Biochemist: The target is the protein with UniProt accession O67189.

Target sequence: METTIFQFQKTFFTKPPKERVFVLHGEEQYLIRTFLSKLKEKYGENYTVLWGDEISEEEFYTALSETSIFGGSKEKAVVIYNFGDFLKKLGRKKKEKERLIKVLRNVKSNYVFIVYDAKLQKQELSSEPLKSVASFGGIVVANRLSKERIKQLVLKKFKEKGINVENDALEYLLQLTGYNLMELKLEVEKLIDYASEKKILTLDEVKRVAFSVSENVNVFEFVDLLLLKDYEKALKVLDSLISFGIHPLQIMKILSSYALKLYTLKRLEEKGEDLNKAMESVGIKNNFLKMKFKSYLKANSKEDLKNLILSLQRIDAFSKLYFQDTVQLLRDFLTSRLEREVVKNTSHGG

Starting nanobody sequence: QLQLVETGGGLVKPGGSLRLSCVVSGFTFSSYEMAWVRQAPGKELEWVSDITRSGEWTIYADSVKGRFTISTDNAKNTLYLQMSSLKPEDTAVYYCARDTFWEVGPFDYWGQGTQVTVSS

Structural biologist: All structures and binding outcomes here are computed predictions, with no experiment behind them.

Biochemist: Numbering sequentially along each chain, is the binder's isoleucine 59 to glutamate a gain-of-affinity substitution?

Structural biologist: No, predicted affinity is about unchanged, so the starting design remains the parent. In CDR2, Ile59 rests against the target's Gln152 and Lys156, while glutamate keeps only Gln152. New contacts elsewhere, including a backbone hydrogen bond from binder Tyr60 to that glutamine, may compensate.

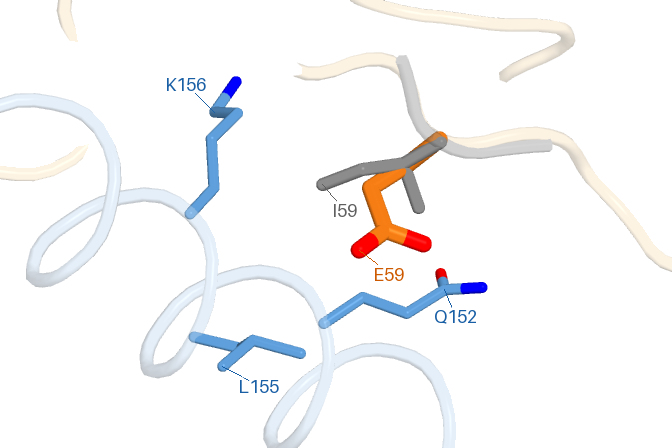
Isoleucine 59 (gray, old) to glutamate (orange, new), with target Gln152, Leu155 and Lys156 in blue. In every panel, a dashed line is a polar contact in that particular model; the text follows the consensus of the predictions, so the two can differ.

Biochemist: Consider isoleucine 59 to aspartate. Does it raise, lower or preserve binding?

Structural biologist: It lowers predicted binding sharply. No reliable pose emerges, so contacts cannot explain why. Since glutamate is tolerated, aspartate's shorter reach seems a likelier cause than charge alone.

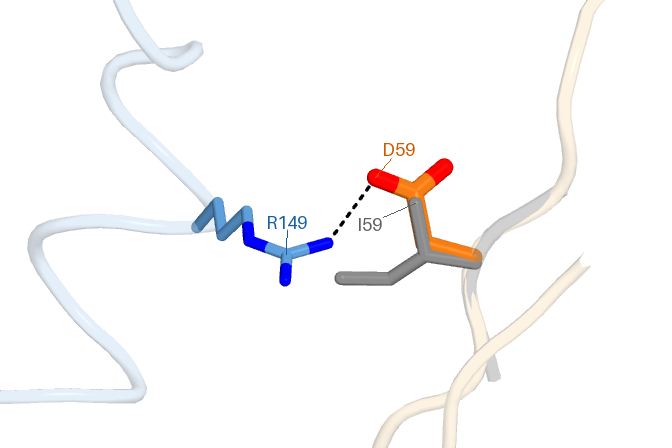
Isoleucine 59 to aspartate, with the parent overlaid on the mutant's pose and target Arg149 drawn.

Biochemist: How does isoleucine 59 to leucine alter the interaction?

Structural biologist: It leaves the modelled interaction essentially unaltered, and the parent stays. Leucine, similarly sized and hydrophobic, covers the same target residues, Gln152 and Lys156.

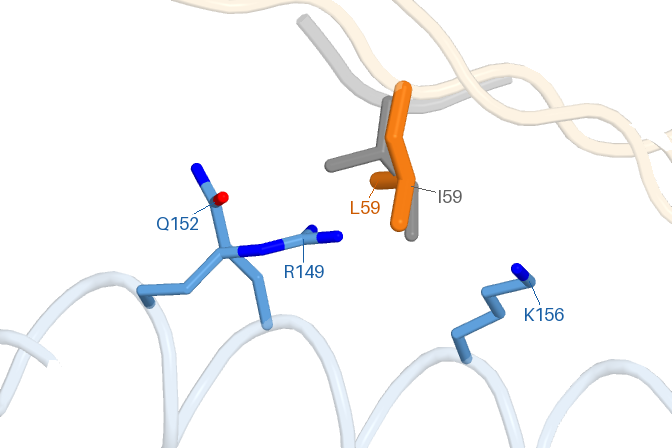
Isoleucine 59 to leucine, with target Arg149, Gln152 and Lys156.

Biochemist: Relative to the parent, would isoleucine 59 to tyrosine be expected to raise or lower binding?

Structural biologist: Raise it, by a large predicted margin, and this mutant becomes the parent. Tyrosine keeps the target's Gln152 and Lys156 and also reaches Leu155. The binder's Tyr60 backbone bond appears again, but it brings no net gain in the glutamate mutant, so I infer that the ring's wider coverage of this target helix matters more.

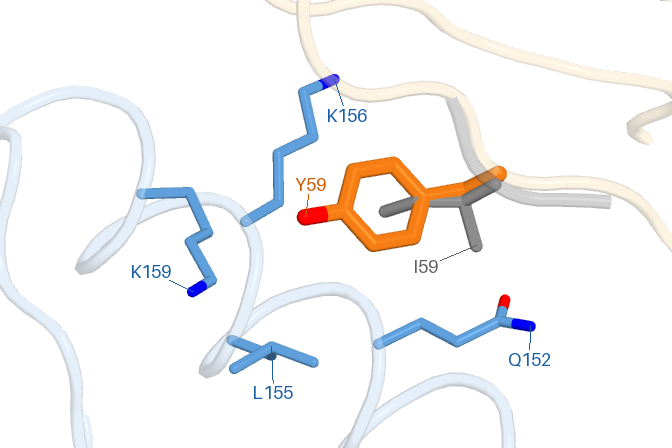
Isoleucine 59 to tyrosine, with target Gln152, Leu155, Lys156 and Lys159.

Biochemist: Would a mutant combining arginine 53 to asparagine and aspartate 99 to glutamate be predicted to bind less well than the parent?

Structural biologist: Yes, far weaker binding is predicted. In the parent, Arg53 in CDR2 forms a salt bridge with target Glu160, and Asp99 in CDR3 forms one with target Lys156. The mutant cannot be placed with confidence, and this pair alone cannot tell us which substitution is responsible.

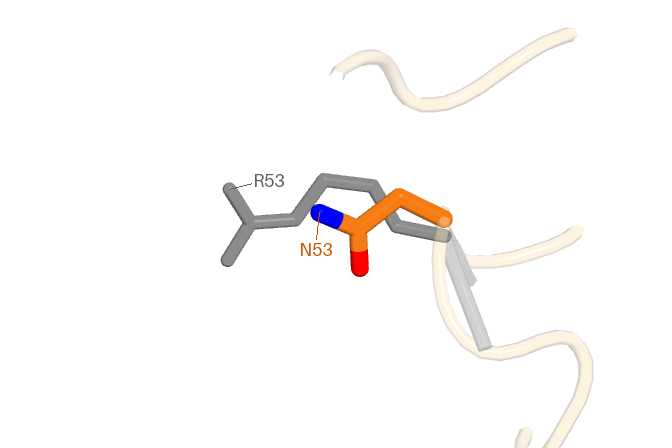
Arginine 53 to asparagine, with the parent overlaid on the mutant's pose and no target residue near enough to draw.

Biochemist: Is phenylalanine 107 to glycine a gain-of-affinity substitution?

Structural biologist: No, it greatly reduces predicted affinity. Phe107 in CDR3 hydrogen-bonds through its backbone to target Gln9, whereas the mutant has no dependable pose. Glycine could make that bond too, so the ring may be what holds the loop in position.

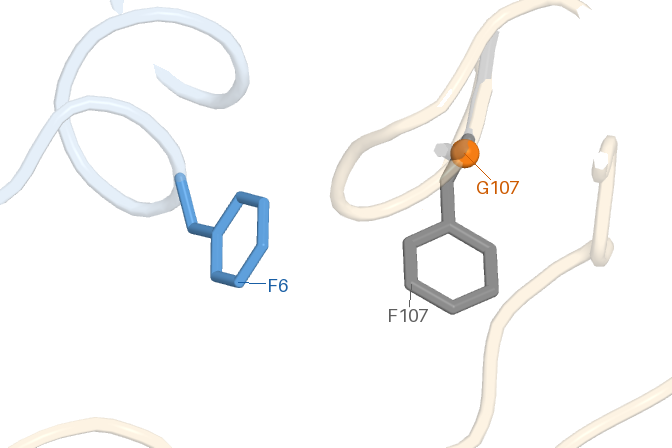
Phenylalanine 107 to glycine, with target Phe6.

Biochemist: Take threonine 52 to aspartate. Does it raise, lower or preserve binding?

Structural biologist: It lowers computed binding severely. Thr52 in CDR2 lies against the target's Lys156 and Glu160. The mutant gives no trustworthy complex to inspect, but another carboxylate could be repelled by that glutamate and by the binder's own Glu33 and Asp50.

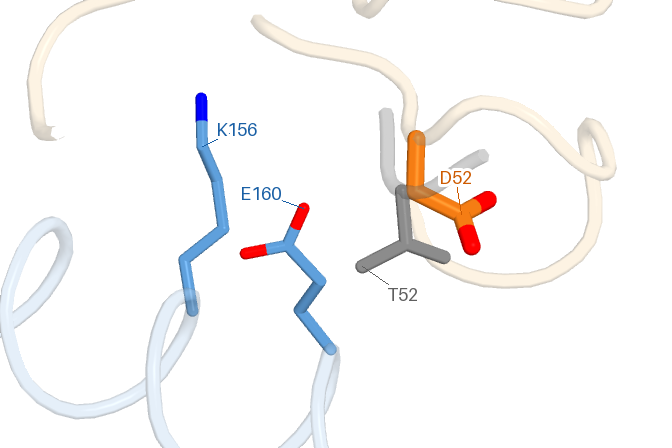
Threonine 52 to aspartate, with target Lys156 and Glu160.

Biochemist: How does arginine 53 to asparagine alone alter the interaction?

Structural biologist: The predicted interaction is greatly diminished. Arg53 holds target Glu160 through a salt bridge, packing and a backbone hydrogen bond, while the short, neutral asparagine makes no consistent contact. Binder Glu33 and Thr52 also slip off that glutamate. This could account for the earlier double mutant, leaving the effect of glutamate at 99 unknown.

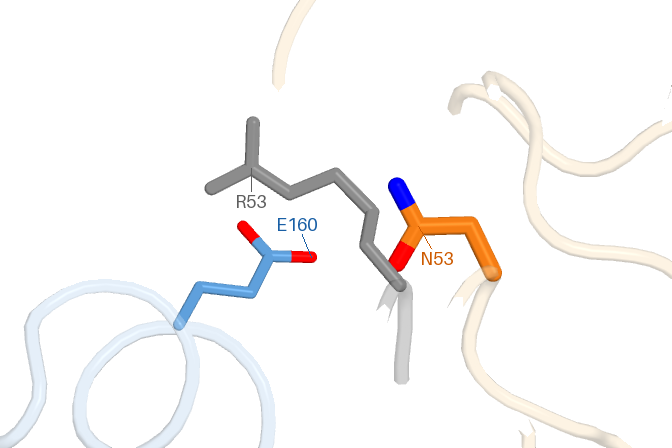
Arginine 53 to asparagine, with target Glu160.

Biochemist: Would tryptophan 57 to tyrosine, together with valine 104 to glycine, be expected to raise or lower binding?

Structural biologist: Raise it, according to the prediction, and both pass into the new parent. Tyr57 in CDR2 leans on target Lys159 as tryptophan does, and position 104 in CDR3 only grazes target Thr34 and Lys38 either way. The contacts don't explain the gain, and neither substitution can take the credit alone.

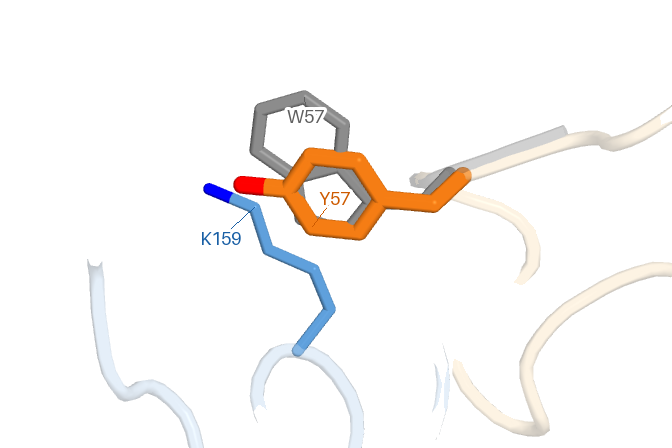
Tryptophan 57 to tyrosine, with target Lys159.

Biochemist: Glycine 105 to threonine: good idea or bad idea for binding?

Structural biologist: Good idea; predicted affinity rises, making this the parent. Gly105 in CDR3 merely brushes the target's Gln9 and Thr34. Threonine settles against both and reaches target Lys38, although binder Pro106 loses contact with target Leu31. A small polar side chain plausibly fills spare room between these polar helix residues.

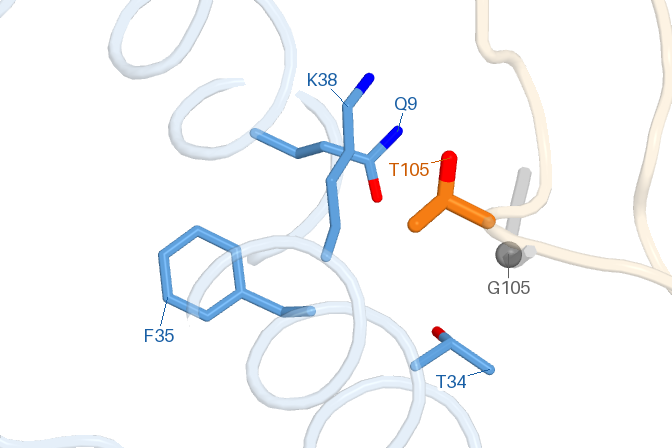
Glycine 105 to threonine, with target Gln9, Thr34, Phe35 and Lys38.

Biochemist: Would the glutamate 33 to tyrosine mutant be expected to bind less well than the parent?

Structural biologist: Yes, much weaker binding is predicted. Glu33 in CDR1 forms a salt bridge with target Lys156, despite sitting near the like-charged target Glu160. Tyrosine contacts both, hydrogen-bonding to the lysine's backbone and to the glutamate. Those gains apparently cannot replace the salt bridge, and binder Arg53 also loses its backbone bond to that glutamate.

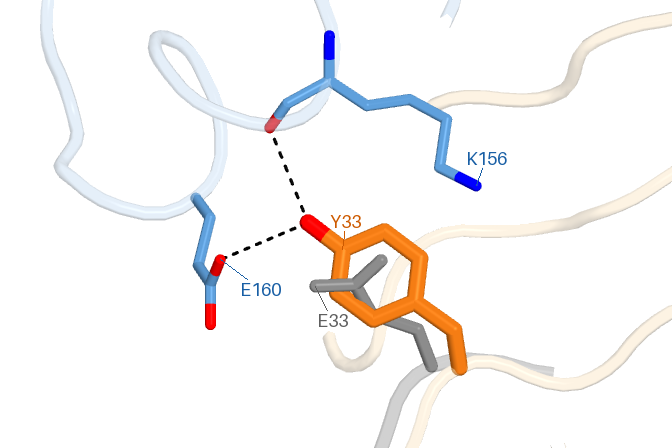
Glutamate 33 to tyrosine, with target Lys156 and Glu160.

Biochemist: Is glutamate 33 to glutamine a gain-of-affinity substitution?

Structural biologist: No, predicted affinity falls steeply, and no convincing pose remains. Glutamine nearly matches glutamate in shape but cannot form the salt bridge to target Lys156. Together with the tyrosine result, that suggests the negative charge is what counts here.

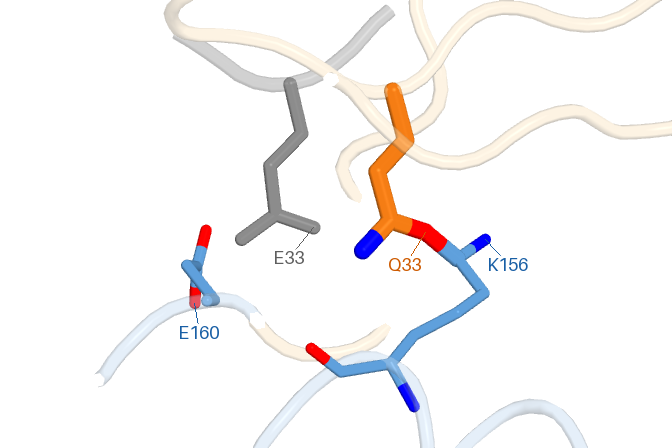
Glutamate 33 to glutamine, with target Lys156 and Glu160.

Biochemist: Consider threonine 52 to serine with phenylalanine 101 to leucine. Does the pair raise, lower or preserve binding?

Structural biologist: It lowers modelled binding substantially. Phe101 in CDR3 nestles among the target's Tyr30, Leu31, Leu145, Leu153 and Leu181. Of these, leucine retains only Tyr30, backbone hydrogen bond included, and Leu153. Serine, lacking threonine's methyl group, loses target Glu160 and scarcely reaches Lys156. Framework contacts shift too. Both smaller side chains give up packing, so either could contribute.

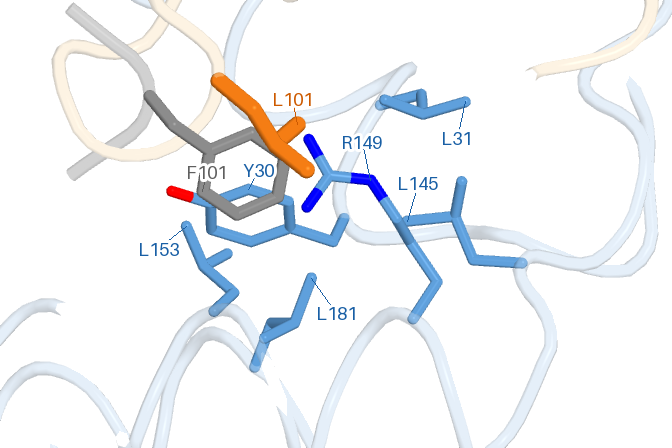
Phenylalanine 101 to leucine, with target Tyr30, Leu31, Leu145, Arg149, Leu153 and Leu181.

Biochemist: How does tryptophan 102 to tyrosine alter the interaction?

Structural biologist: The computed interaction is severely diminished. Trp102 in CDR3 lies against the target's Leu153, Val154, Lys157, Leu181 and Lys185, and hydrogen-bonds to the backbone of Leu153. The mutant's placement is too uncertain to read contacts from, but tyrosine probably cannot reproduce the indole's breadth and bonding geometry.

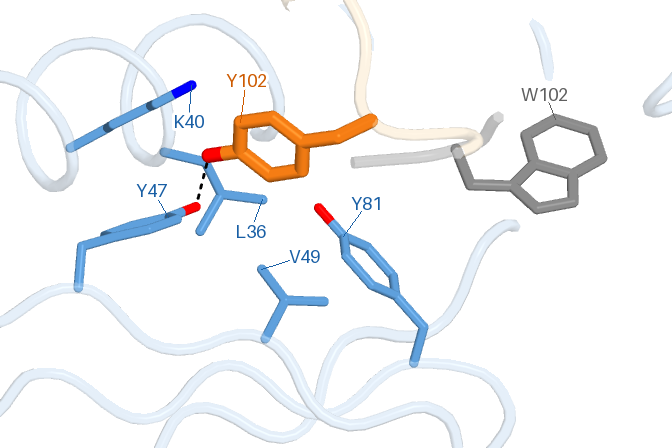
Tryptophan 102 to tyrosine, with the parent overlaid on the mutant's pose and target Leu36, Lys40, Tyr47, Val49 and Tyr81 drawn.

Biochemist: Relative to the parent, would phenylalanine 107 to serine be expected to raise or lower binding?

Structural biologist: Lower it, by a large predicted margin, so the parent stays. Its Phe107 rests on target Phe6 and keeps the backbone bond to target Gln9, while the serine mutant finds no reliable pose. With glycine and serine both faring poorly there, the ring itself seems to matter.

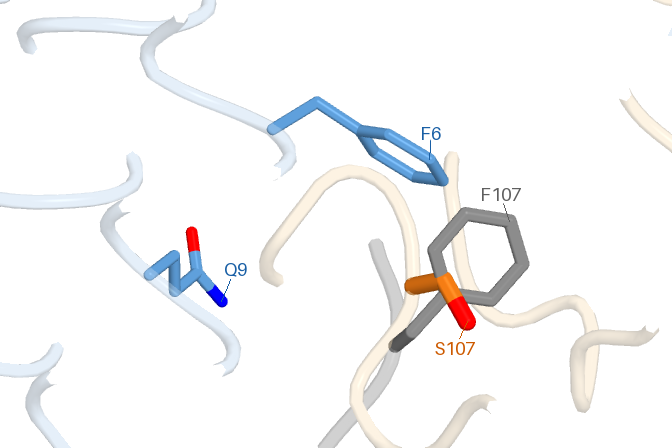
Phenylalanine 107 to serine, with target Phe6 and Gln9.

Biochemist: Which design ranks highest overall?

Structural biologist: The one carrying isoleucine 59 to tyrosine, tryptophan 57 to tyrosine, valine 104 to glycine and glycine 105 to threonine. It is predicted to bind far better than the start, with a confidently modelled interface.

Its sequence: QLQLVETGGGLVKPGGSLRLSCVVSGFTFSSYEMAWVRQAPGKELEWVSDITRSGEYTYYADSVKGRFTISTDNAKNTLYLQMSSLKPEDTAVYYCARDTFWEGTPFDYWGQGTQVTVSS

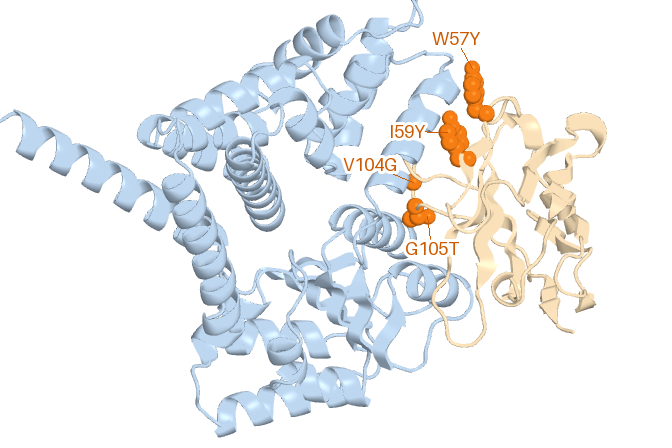
The whole final complex, with the target pale blue, the binder pale orange and side chains that differ from the start as orange spheres.

Biochemist: What does this target want from a binder?

Structural biologist: In CDR3, the predictions favor large aromatics: Phe101 and Trp102 on the hydrophobic surface around target Leu153 and Leu181, and Phe107 beside target Phe6. They also prefer threonine to glycine at binder position 105, and tyrosine at 59, where it spans target Gln152, Leu155 and Lys156.

They favor complementary charges as well, with the binder's Glu33, Asp50 and Asp99 around target Lys156, and its Arg53 paired with target Glu160. Binder framework residues, including Gln39, Leu45, Trp47 and Trp110, add contacts, though these, like Asp50, go untested. Binder positions 57, 99, 101 and 104 change only in double mutants, so their individual preferences are less certain.

On the binder, the predictions argue against neutralizing Glu33 or Arg53, placing aspartate at 52 or 59, and shrinking the CDR3 aromatics.